Researcher: The target is a Chryseobacterium protein annotated as "transposase and inactivated derivatives", possibly a single domain of it: MIPDYKQIYTDILKEKFPEKLIDTAIRLKLESLHSAIDILKFNQLIFGEPEFTVGFNNQRLRSYDEESILKILRYQKKNELTNLQLSHHFKISRNTITKWKTIFKL

The starting binder is an 83-residue minibinder: QRRFFSRFSREISKQIRQRLLEIAEYFFRWFRRQERNSGDKEEAREAIYRPFRQMVQDVGEFFPDFDEDEFLDKVKSLFESFA

Folding the sequences together gives this model.
Amino acid sequence: MIPDYKQIYTDILKEKFPEKLIDTAIRLKLESLHSAIDILKFNQLIFGEPEFTVGFNNQRLRSYDEESILKILRYQKKNELTNLQLSHHFKISRNTITKWKTIFKL
Amino acid sequence: QRRFFSRFSREISKQIRQRLLEIAEYFFRWFRRQERNSGDKEEAREAIYRPFRQMVQDVGEFFPDFDEDEFLDKVKSLFESFA
């Protein structure tokens, strides 16, 4: 048996994000939920990033010192994250990460 | 600096955990509607559980402080209470 992901996520959208039901891109993606990968991508699309991460990015990431920047970049190496993945994890723009690596010649 | 990263990781893990539990409730509702039509309830339960297992594994790779085993045990227990 394969779960009816379309029906399940339609229920979620109706209850939590009704405004997204009229979004054509979301409706098209909803019709194409066939695999676990599709589900993971759709979850990111409709739920977005955690609210704490957004607040963290707006308040705490703007005043990074050198030690904090190096810890974030070391975390990236340790966990083998791409710049995109690091960007999502800390809510730091990919452009900022690239600038950091340029400054510290990494 | 260390306290900053540790607290940050724990707070993100808590919010992601809450989001995944909310999604699980809708999967339970769908399973309950299909229960009488399933020929193999354990196969149906595993098919619903598999997407959460994959999401938890992906989360664990990005957020080392996320307790994967505790979360998966909780989801499994909730499935059993709805069965």
């Amino acid at each position: 048996m394969i779960p009816d992901y379309k029906q399940i996520y339609t229920d979620i959208l109706k209850e939590k994000f009704p405004e997204k039901l009229i979004d054509t891109a979301i409706r098209l993606k909803l019709e194409s939920l066939h695999s676990a990968i599709d589900i993971l991508k759709f979850n990111q699309l409709i739920f977005g990033e955690p609210e704490f991460t957004v607040g963290f990015n707006n308040q705490r990431l703007r005043s990074y010192d050198e030690e904090s920047i190096l810890k974030i970049l070391r975390y990236q190496k340790k966990n083998e994250l791409t710049n995109l993945q690091l960007s999502h994890h800390f809510k730091i723009s990919r452009n900022t990460i690239t600038k950091w690596k340029t400054i510290f010649k990494l | 600096q260390r306290r900053f990263f540790s607290r940050f990781s724990r707070e993100i893990s808590k919010q992601i955990r809450q989001r995944l539990l909310e999604i699980a409730e809708y999967f339970f509702r769908w399973f309950r509607r299909q229960e009488r039509n399933s020929g193999d309830k354990e196969e149906a339960r595993e098919a619903i559980y598999r997407p959460f297992r994959q999401m938890v594994q992906d989360v664990g790779e990005f957020f080392p402080d996320f307790d994967e085993d505790e979360f998966l045990d909780k989801v499994k227990s909730l499935f059993e209470s709805f069965a």

What is the site like?

Modeller: It is largely helical, with hydrophobic target residues such as Ile8, Ile12, Leu40 and Phe47 alongside charged ones such as Asp11, Glu15 and Lys16. All structures and binding effects here are computed estimates that only experiments could confirm. The starting binder, our initial running best, has no reliably predicted position on the target.

Researcher: The first candidate is p.Arg19Met/p.Arg29Phe, both in binder helix 1, with no known contacts to lose. How does it fare?

Modeller: It ranks lower. Trading two positive charges for hydrophobic groups leaves the placement uncertain, so contacts offer no explanation.

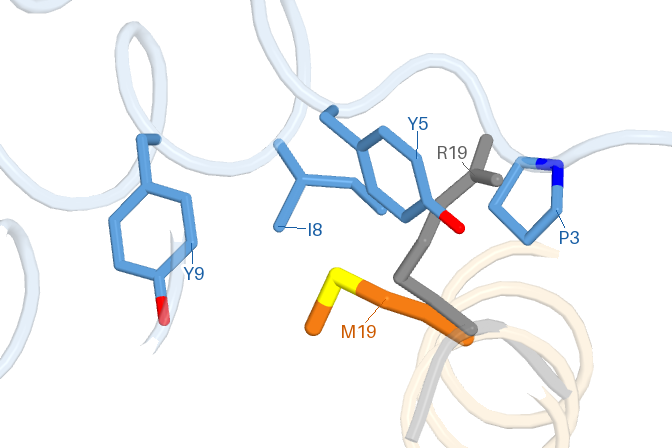
Close-up of p.Arg19Met near target Pro3, Tyr5, Ile8 and Tyr9, with the old side chain gray, the new one orange and target residues blue. The close-ups each come from a single predicted structure, whose polar contacts are dashed; the discussion ignores those that don't recur across predictions.

Researcher: What about p.Phe4Tyr/p.Arg29Tyr, in the binder's opening loop and helix 1? Neither old residue has an established partner.

Modeller: That also ranks below the start. The binder still finds no dependable position, and the two tyrosines' effects cannot be separated.

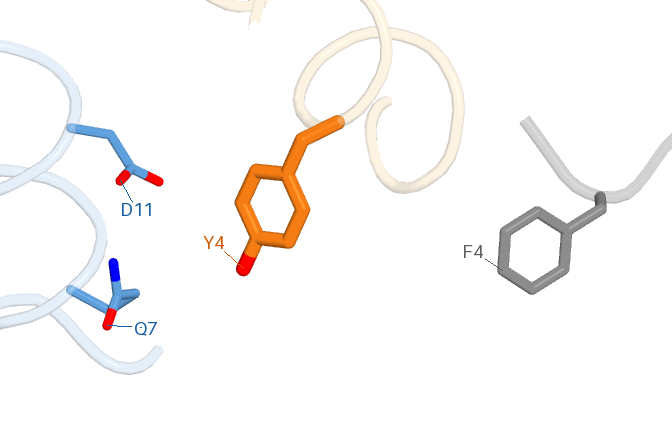
Close-up of p.Phe4Tyr with target Gln7 and Asp11.

Researcher: And p.Arg29Phe by itself?

Modeller: Lower, again without a settled pose. This isolates the substitution: the starting design favors arginine over phenylalanine here, though no contact shows why.

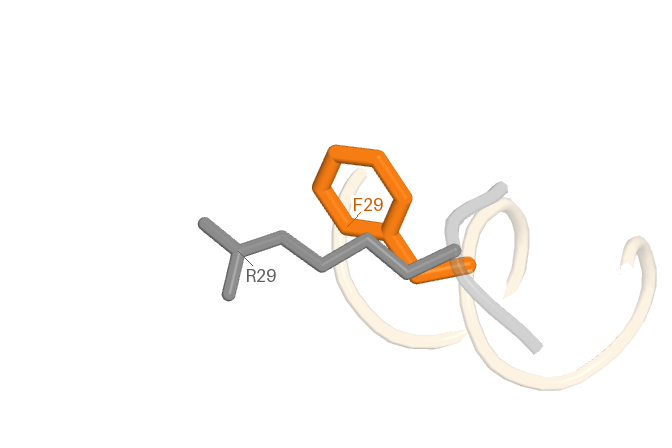
Close-up of p.Arg29Phe, with no target residue near enough to draw.

Researcher: Take p.Tyr26Phe/p.Glu61Asp, in binder helices 1 and 2, where the old contacts are likewise unknown.

Modeller: It ranks higher and becomes the running best. A credible pose appears, with binder Phe26 against target Asp11, Ile12, Glu15 and Lys16, while binder Asp61 has no consistent partner. A ring without a hydroxyl may sit more easily on isoleucine and the carbon stems of those charged residues, but neither substitution is tested alone.

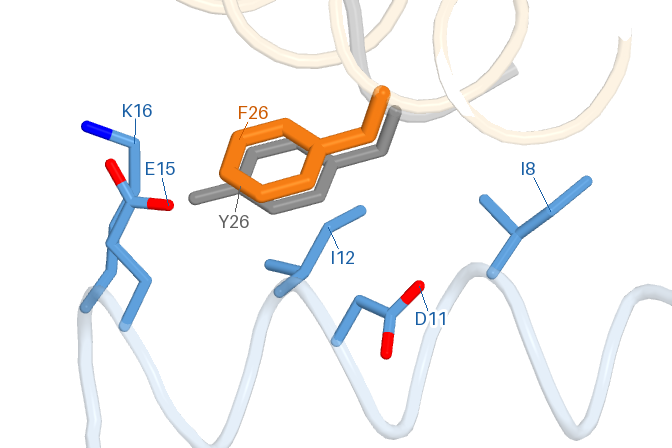
Close-up of p.Tyr26Phe with target Ile8, Asp11, Ile12, Glu15 and Lys16.

Researcher: Now p.Ile23Met/p.Glu43Ser. Binder Ile23 rests on target Phe47, and Glu43, in helix 2, touches target Met1 and hydrogen-bonds to its backbone.

Modeller: This ranks far lower, and the pose becomes unreliable. Serine may be too short for that hydrogen bond, or the longer methionine may fit poorly beside the target's ring.

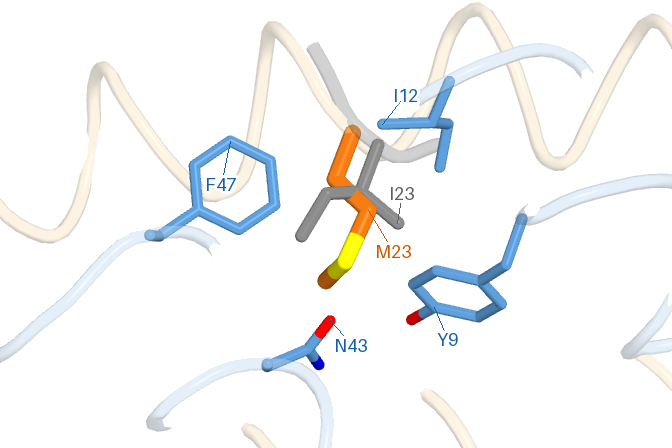
Close-up of p.Ile23Met with target Tyr9, Ile12, Asn43 and Phe47.

Researcher: In p.Arg19Asn/p.Arg36Glu, binder Arg19 lies against target Phe47 and hydrogen-bonds to the target's Gly48 backbone. Binder Arg36, in a loop, has no regular contact.

Modeller: The pair ranks lower, with no trustworthy placement. Losing Arg19's contacts could matter, but so could the charge reversal at 36.

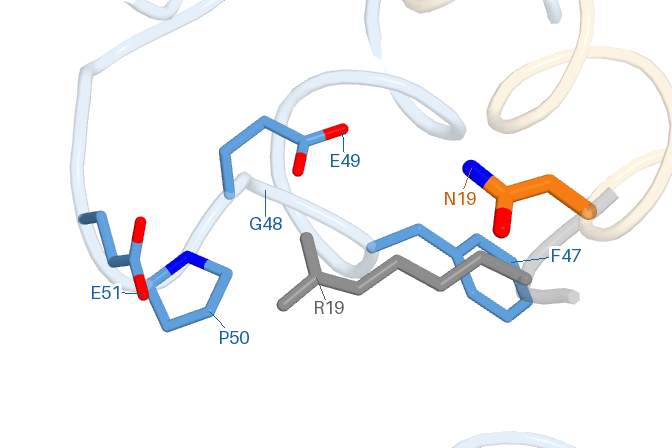
Close-up of p.Arg19Asn with target Phe47, Gly48, Glu49, Pro50 and Glu51.

Researcher: What does p.Phe4Ala do? The binder's ring only grazes target Ser63.

Modeller: The ranking is about level, so the running best stays. Ala4 makes no lasting contact, and binder Glu22 loses its packing and salt bridge with target Lys16. The ring seems to contribute little.

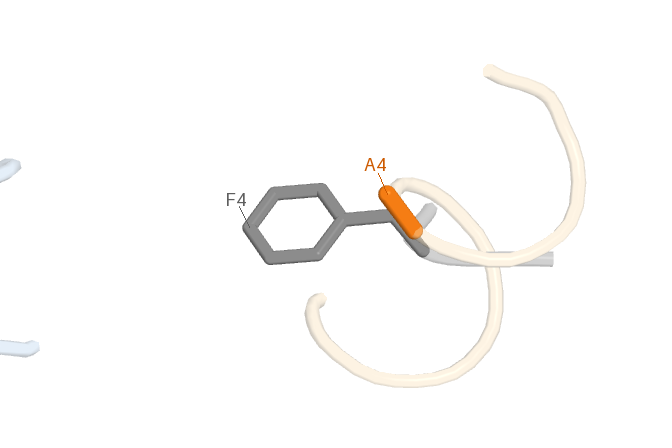
Close-up of p.Phe4Ala, with no target residue within drawing range.

Researcher: Consider p.Gln15His/p.Glu22Gln in helix 1. Binder Gln15 brushes target Pro50, Glu51 and Phe52, and Glu22 has that salt bridge to target Lys16.

Modeller: Down it goes in the ranking, without a clear pose. Neutral glutamine cannot form the bridge, but the previous candidate loses it at no evident cost, so histidine may share responsibility.

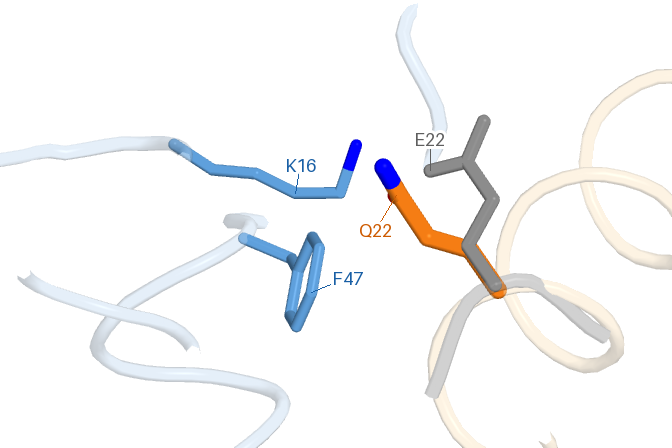
Close-up of p.Glu22Gln with target Lys16 and Phe47.

Researcher: How about p.Ile23Val/p.Phe26Trp? Binder Ile23 meets target Phe47, and Phe26 covers target Asp11, Ile12, Glu15 and Lys16.

Modeller: It ranks lower, and its position is uncertain. Tryptophan's double ring may be too bulky for that patch, although valine's share is unknown.

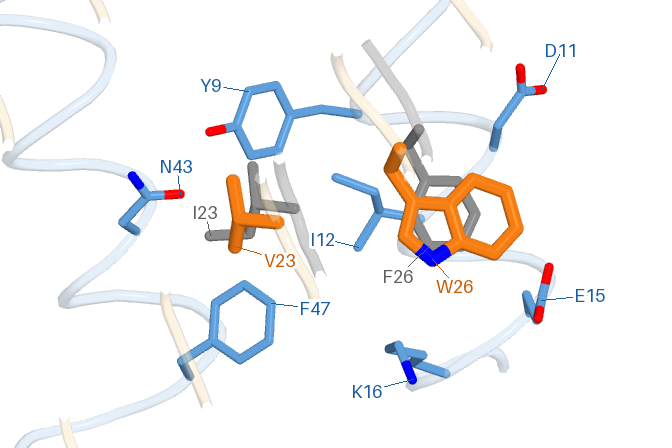
Close-up of p.Phe26Trp and p.Ile23Val with target residues including Ile12, Glu15, Lys16 and Phe47.

Researcher: Next is p.Phe5His/p.Gln15Lys. Binder Phe5, in the opening loop, leans on target Tyr64, while Gln15 skims target Pro50, Glu51 and Phe52.

Modeller: This one falls below the running best and has no convincing pose. The more polar histidine might weaken the aromatic contact. Alternatively, position 15 may prefer glutamine, since both candidates replacing it rank lower.

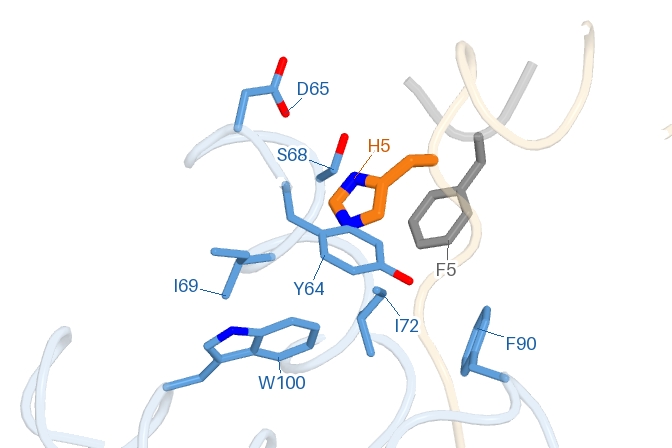
Close-up of p.Phe5His with target residues including Tyr64, Ile69, Phe90 and Trp100.

Researcher: And p.Pro51Leu? This proline in binder helix 2 makes only glancing contact with target Tyr5 and Ala36.

Modeller: It ranks far higher and is the new running best. The pose shifts, binder Leu51 nestles against target Tyr5, Ala36 and Ile39, and binder Ile48 gains contact with target Pro3. Leucine probably fills a hydrophobic space that proline hardly reaches. It also restores the backbone NH that proline lacks, which may steady the helix.

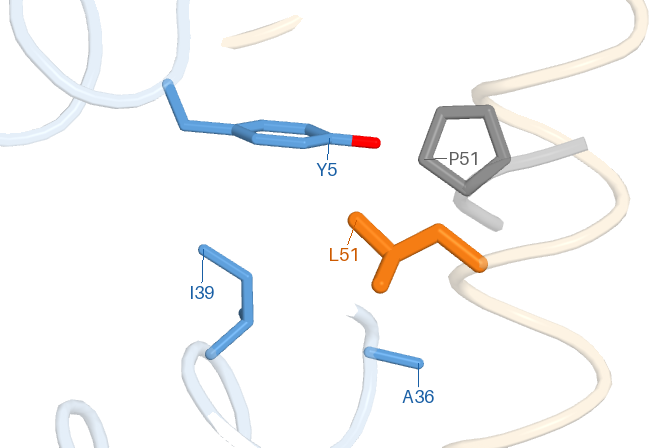
Close-up of p.Pro51Leu with target Tyr5, Ala36 and Ile39.

Researcher: Then there is p.Phe31Tyr/p.Phe62Glu. Binder Phe31, in helix 1, has no steady partner, and Phe62, in helix 2, sits against target Leu61.

Modeller: That ranks much lower. The binder adopts a different pose, with Tyr31 on target Ile8 and Glu62 scarcely reaching target Ile37. A charged carboxylate is plausibly a poor replacement for a ring that meets leucine.

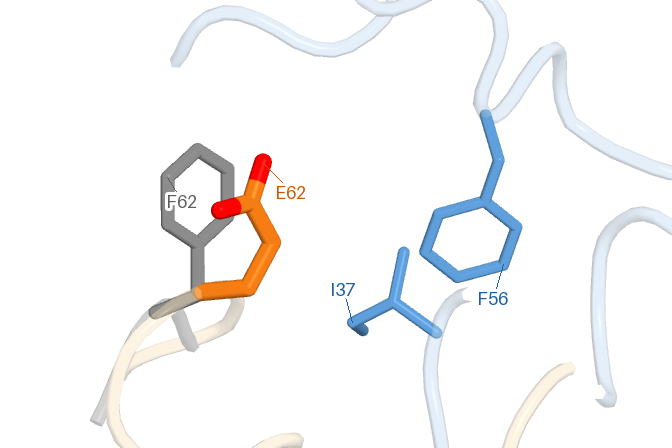
Close-up of p.Phe62Glu with target Ile37 and Phe56.

Researcher: What happens with p.Phe26Asn/p.Phe62Met? These binder rings contact the target's Asp11, Ile12, Glu15 and Lys16 patch and its Leu61, respectively.

Modeller: The candidate ranks far lower. In a shifted pose, binder Asn26 meets target Phe47 and Met62 meets target Ile37. Binder Arg19 and Ile23 leave target Phe47, and binder Arg29 loses a salt bridge to target Glu15. New contacts, including a bridge from binder Arg19 to target Glu49, apparently do not compensate. Either ring could be the important loss.

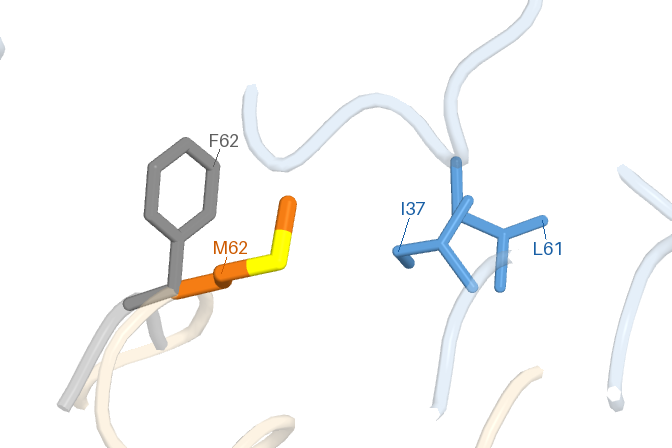
Close-up of p.Phe62Met with target Ile37 and Leu61.

Researcher: In p.Asp58Ser, the old residue in binder helix 2 only just reaches target Leu40.

Modeller: The rank is essentially unchanged, so it is not kept. The pose moves, with binder Ser58 touching target Val54, binder Arg19 pairing with target Glu49, and binder Phe62 meeting target Arg62. Extra contacts need not improve predicted binding.

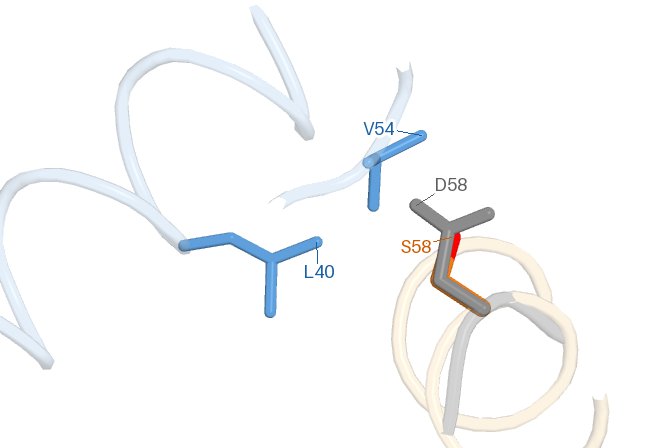
Close-up of p.Asp58Ser with target Leu40 and Val54.

Researcher: What of p.Arg19Asn/p.Ile23Ala? Binder Arg19 now lies on target Phe47 and hydrogen-bonds to its backbone, while Ile23 contacts target Ile12 and Phe47.

Modeller: It ranks higher and takes over as the running best. Binder Asn19 keeps contact with target Phe47, hydrogen-bonds to target Gln44 and makes a backbone hydrogen bond with target Asn43. Ala23 touches the target only lightly. As the pose shifts, binder Ile12 reaches target Phe52, and binder Leu20 reaches target Leu40 and Asn43. Smaller side chains may let helix 1 settle closer. Asn19 also appears in an earlier, lower-ranking pair, so its value may depend on the surrounding residues.

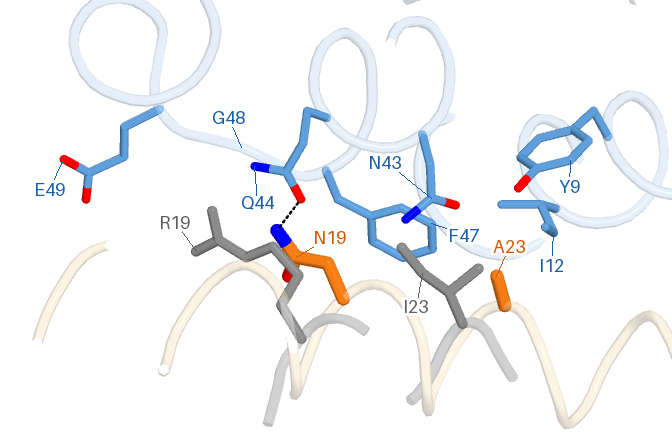
Close-up of p.Arg19Asn and p.Ile23Ala with target residues including Ile12, Asn43, Gln44 and Phe47.

Researcher: How does p.Ile12Glu fare, given that this helix 1 isoleucine rests on target Phe52?

Modeller: It ranks lower. Binder Glu12 still touches target Phe52 and adds a salt bridge to target Arg60, while binder Arg3 gains hydrogen bonds to target Ser63. However, the pose moves and binder Phe8 leaves target Phe52. Hydrophobic cover for that ring seems worth more than the polar gains.

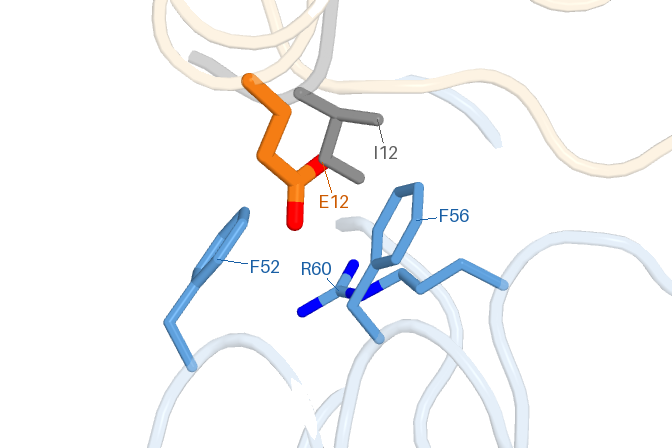
Close-up of p.Ile12Glu with target Phe52, Phe56 and Arg60.

Researcher: And p.Phe31Tyr alone, where the binder's ring has no regular target contact?

Modeller: It ranks about the same and is not carried forward. Tyr31 also lacks a partner, though binder Phe62 picks up target Arg60. This points toward p.Phe62Glu as the cause of the earlier pair's drop, with the caveat that the background has changed.

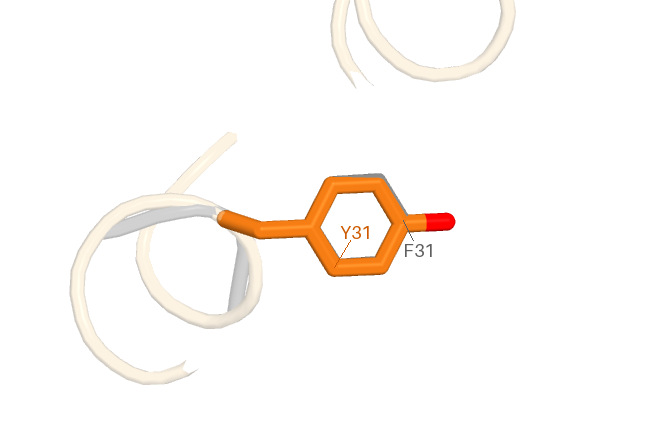
Close-up of p.Phe31Tyr, with no target residue close enough to show.

Researcher: What about p.Gln54Glu, where the glutamine in binder helix 2 touches target Ala36?

Modeller: There is no real difference, and the running best stands. Glutamate keeps the contact, suggesting that the shared shape matters more here than charge.

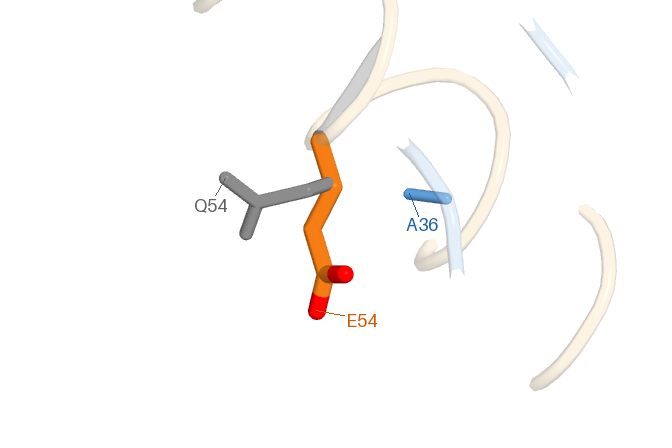
Close-up of p.Gln54Glu with target Ala36.

Researcher: Take p.Gln34Asn/p.Phe63Tyr, both in binder loops. Gln34 contacts target Met1, and Phe63 lies against target Phe56.

Modeller: The pair ranks lower. Binder Tyr63 stays on target Phe56, and the shifted pose brings binder Phe27 to target Pro3, but binder Asn34 and Ala44 both lose target Met1. Looser packing around that methionine may be the cost, though the added hydroxyl could contribute.

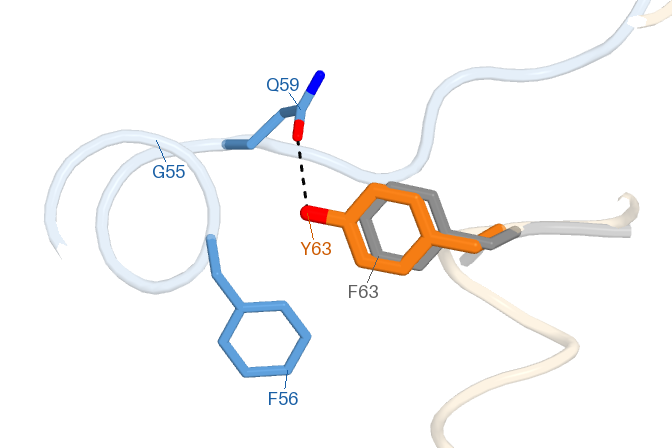
Close-up of p.Phe63Tyr with target Gly55, Phe56 and Gln59.

Researcher: Which design is best overall?

Modeller: The one carrying p.Arg19Asn/p.Ile23Ala/p.Tyr26Phe/p.Pro51Leu/p.Glu61Asp, which ranks far higher than the start and has a confidently predicted interface: QRRFFSRFSREISKQIRQNLLEAAEFFFRWFRRQERNSGDKEEAREAIYRLFRQMVQDVGDFFPDFDEDEFLDKVKSLFESFA

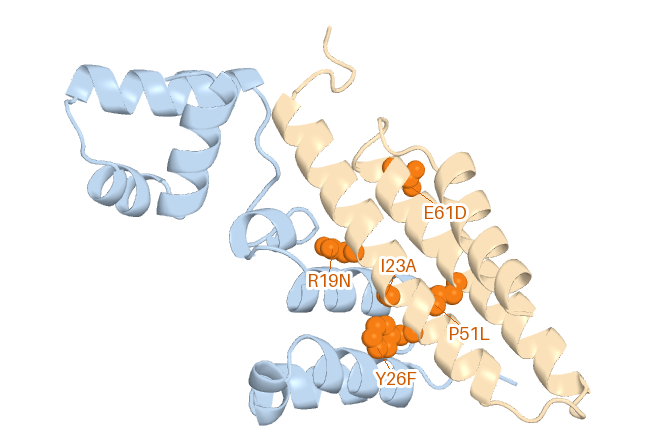
The whole final complex, with the target pale blue, the binder pale orange and side chains that differ from the start as orange spheres.

Researcher: So what does this target want from a binder?

Modeller: The predictions favor broad hydrophobic contact from two helices. The clearest preference is leucine at binder position 51, against target Tyr5, Ala36 and Ile39, with binder Met55 and Val59 extending the packing over target Leu40. On helix 1, binder Phe26 covers the patch around target Ile12, while binder Phe27 and Trp30 meet target Ile8. Binder Phe8 and Ile12 cover target Phe52, and binder Ile16 and Phe63 meet target Phe56.

Near target Phe47, the favored combination is compact: asparagine at binder 19 and alanine at 23. Polar contacts complete the modelled interface. Binder Gln15 and Asn19 hydrogen-bond to target Gln44, and binder Glu43 to the target's Met1 backbone. Binder Glu22, Arg29 and Arg33 pair with target Lys16, Glu15 and Asp11, respectively.

The predictions argue against proline at binder 51, glutamate at 12 and, in the starting design, phenylalanine at 29. More tentatively, since the evidence comes from paired substitutions, they discourage replacing Gln15, Phe26 or Phe62, or shortening the side chains that reach target Met1. Binder positions 4, 31, 54 and 58 tolerate the single substitutions tried, but gain nothing from them.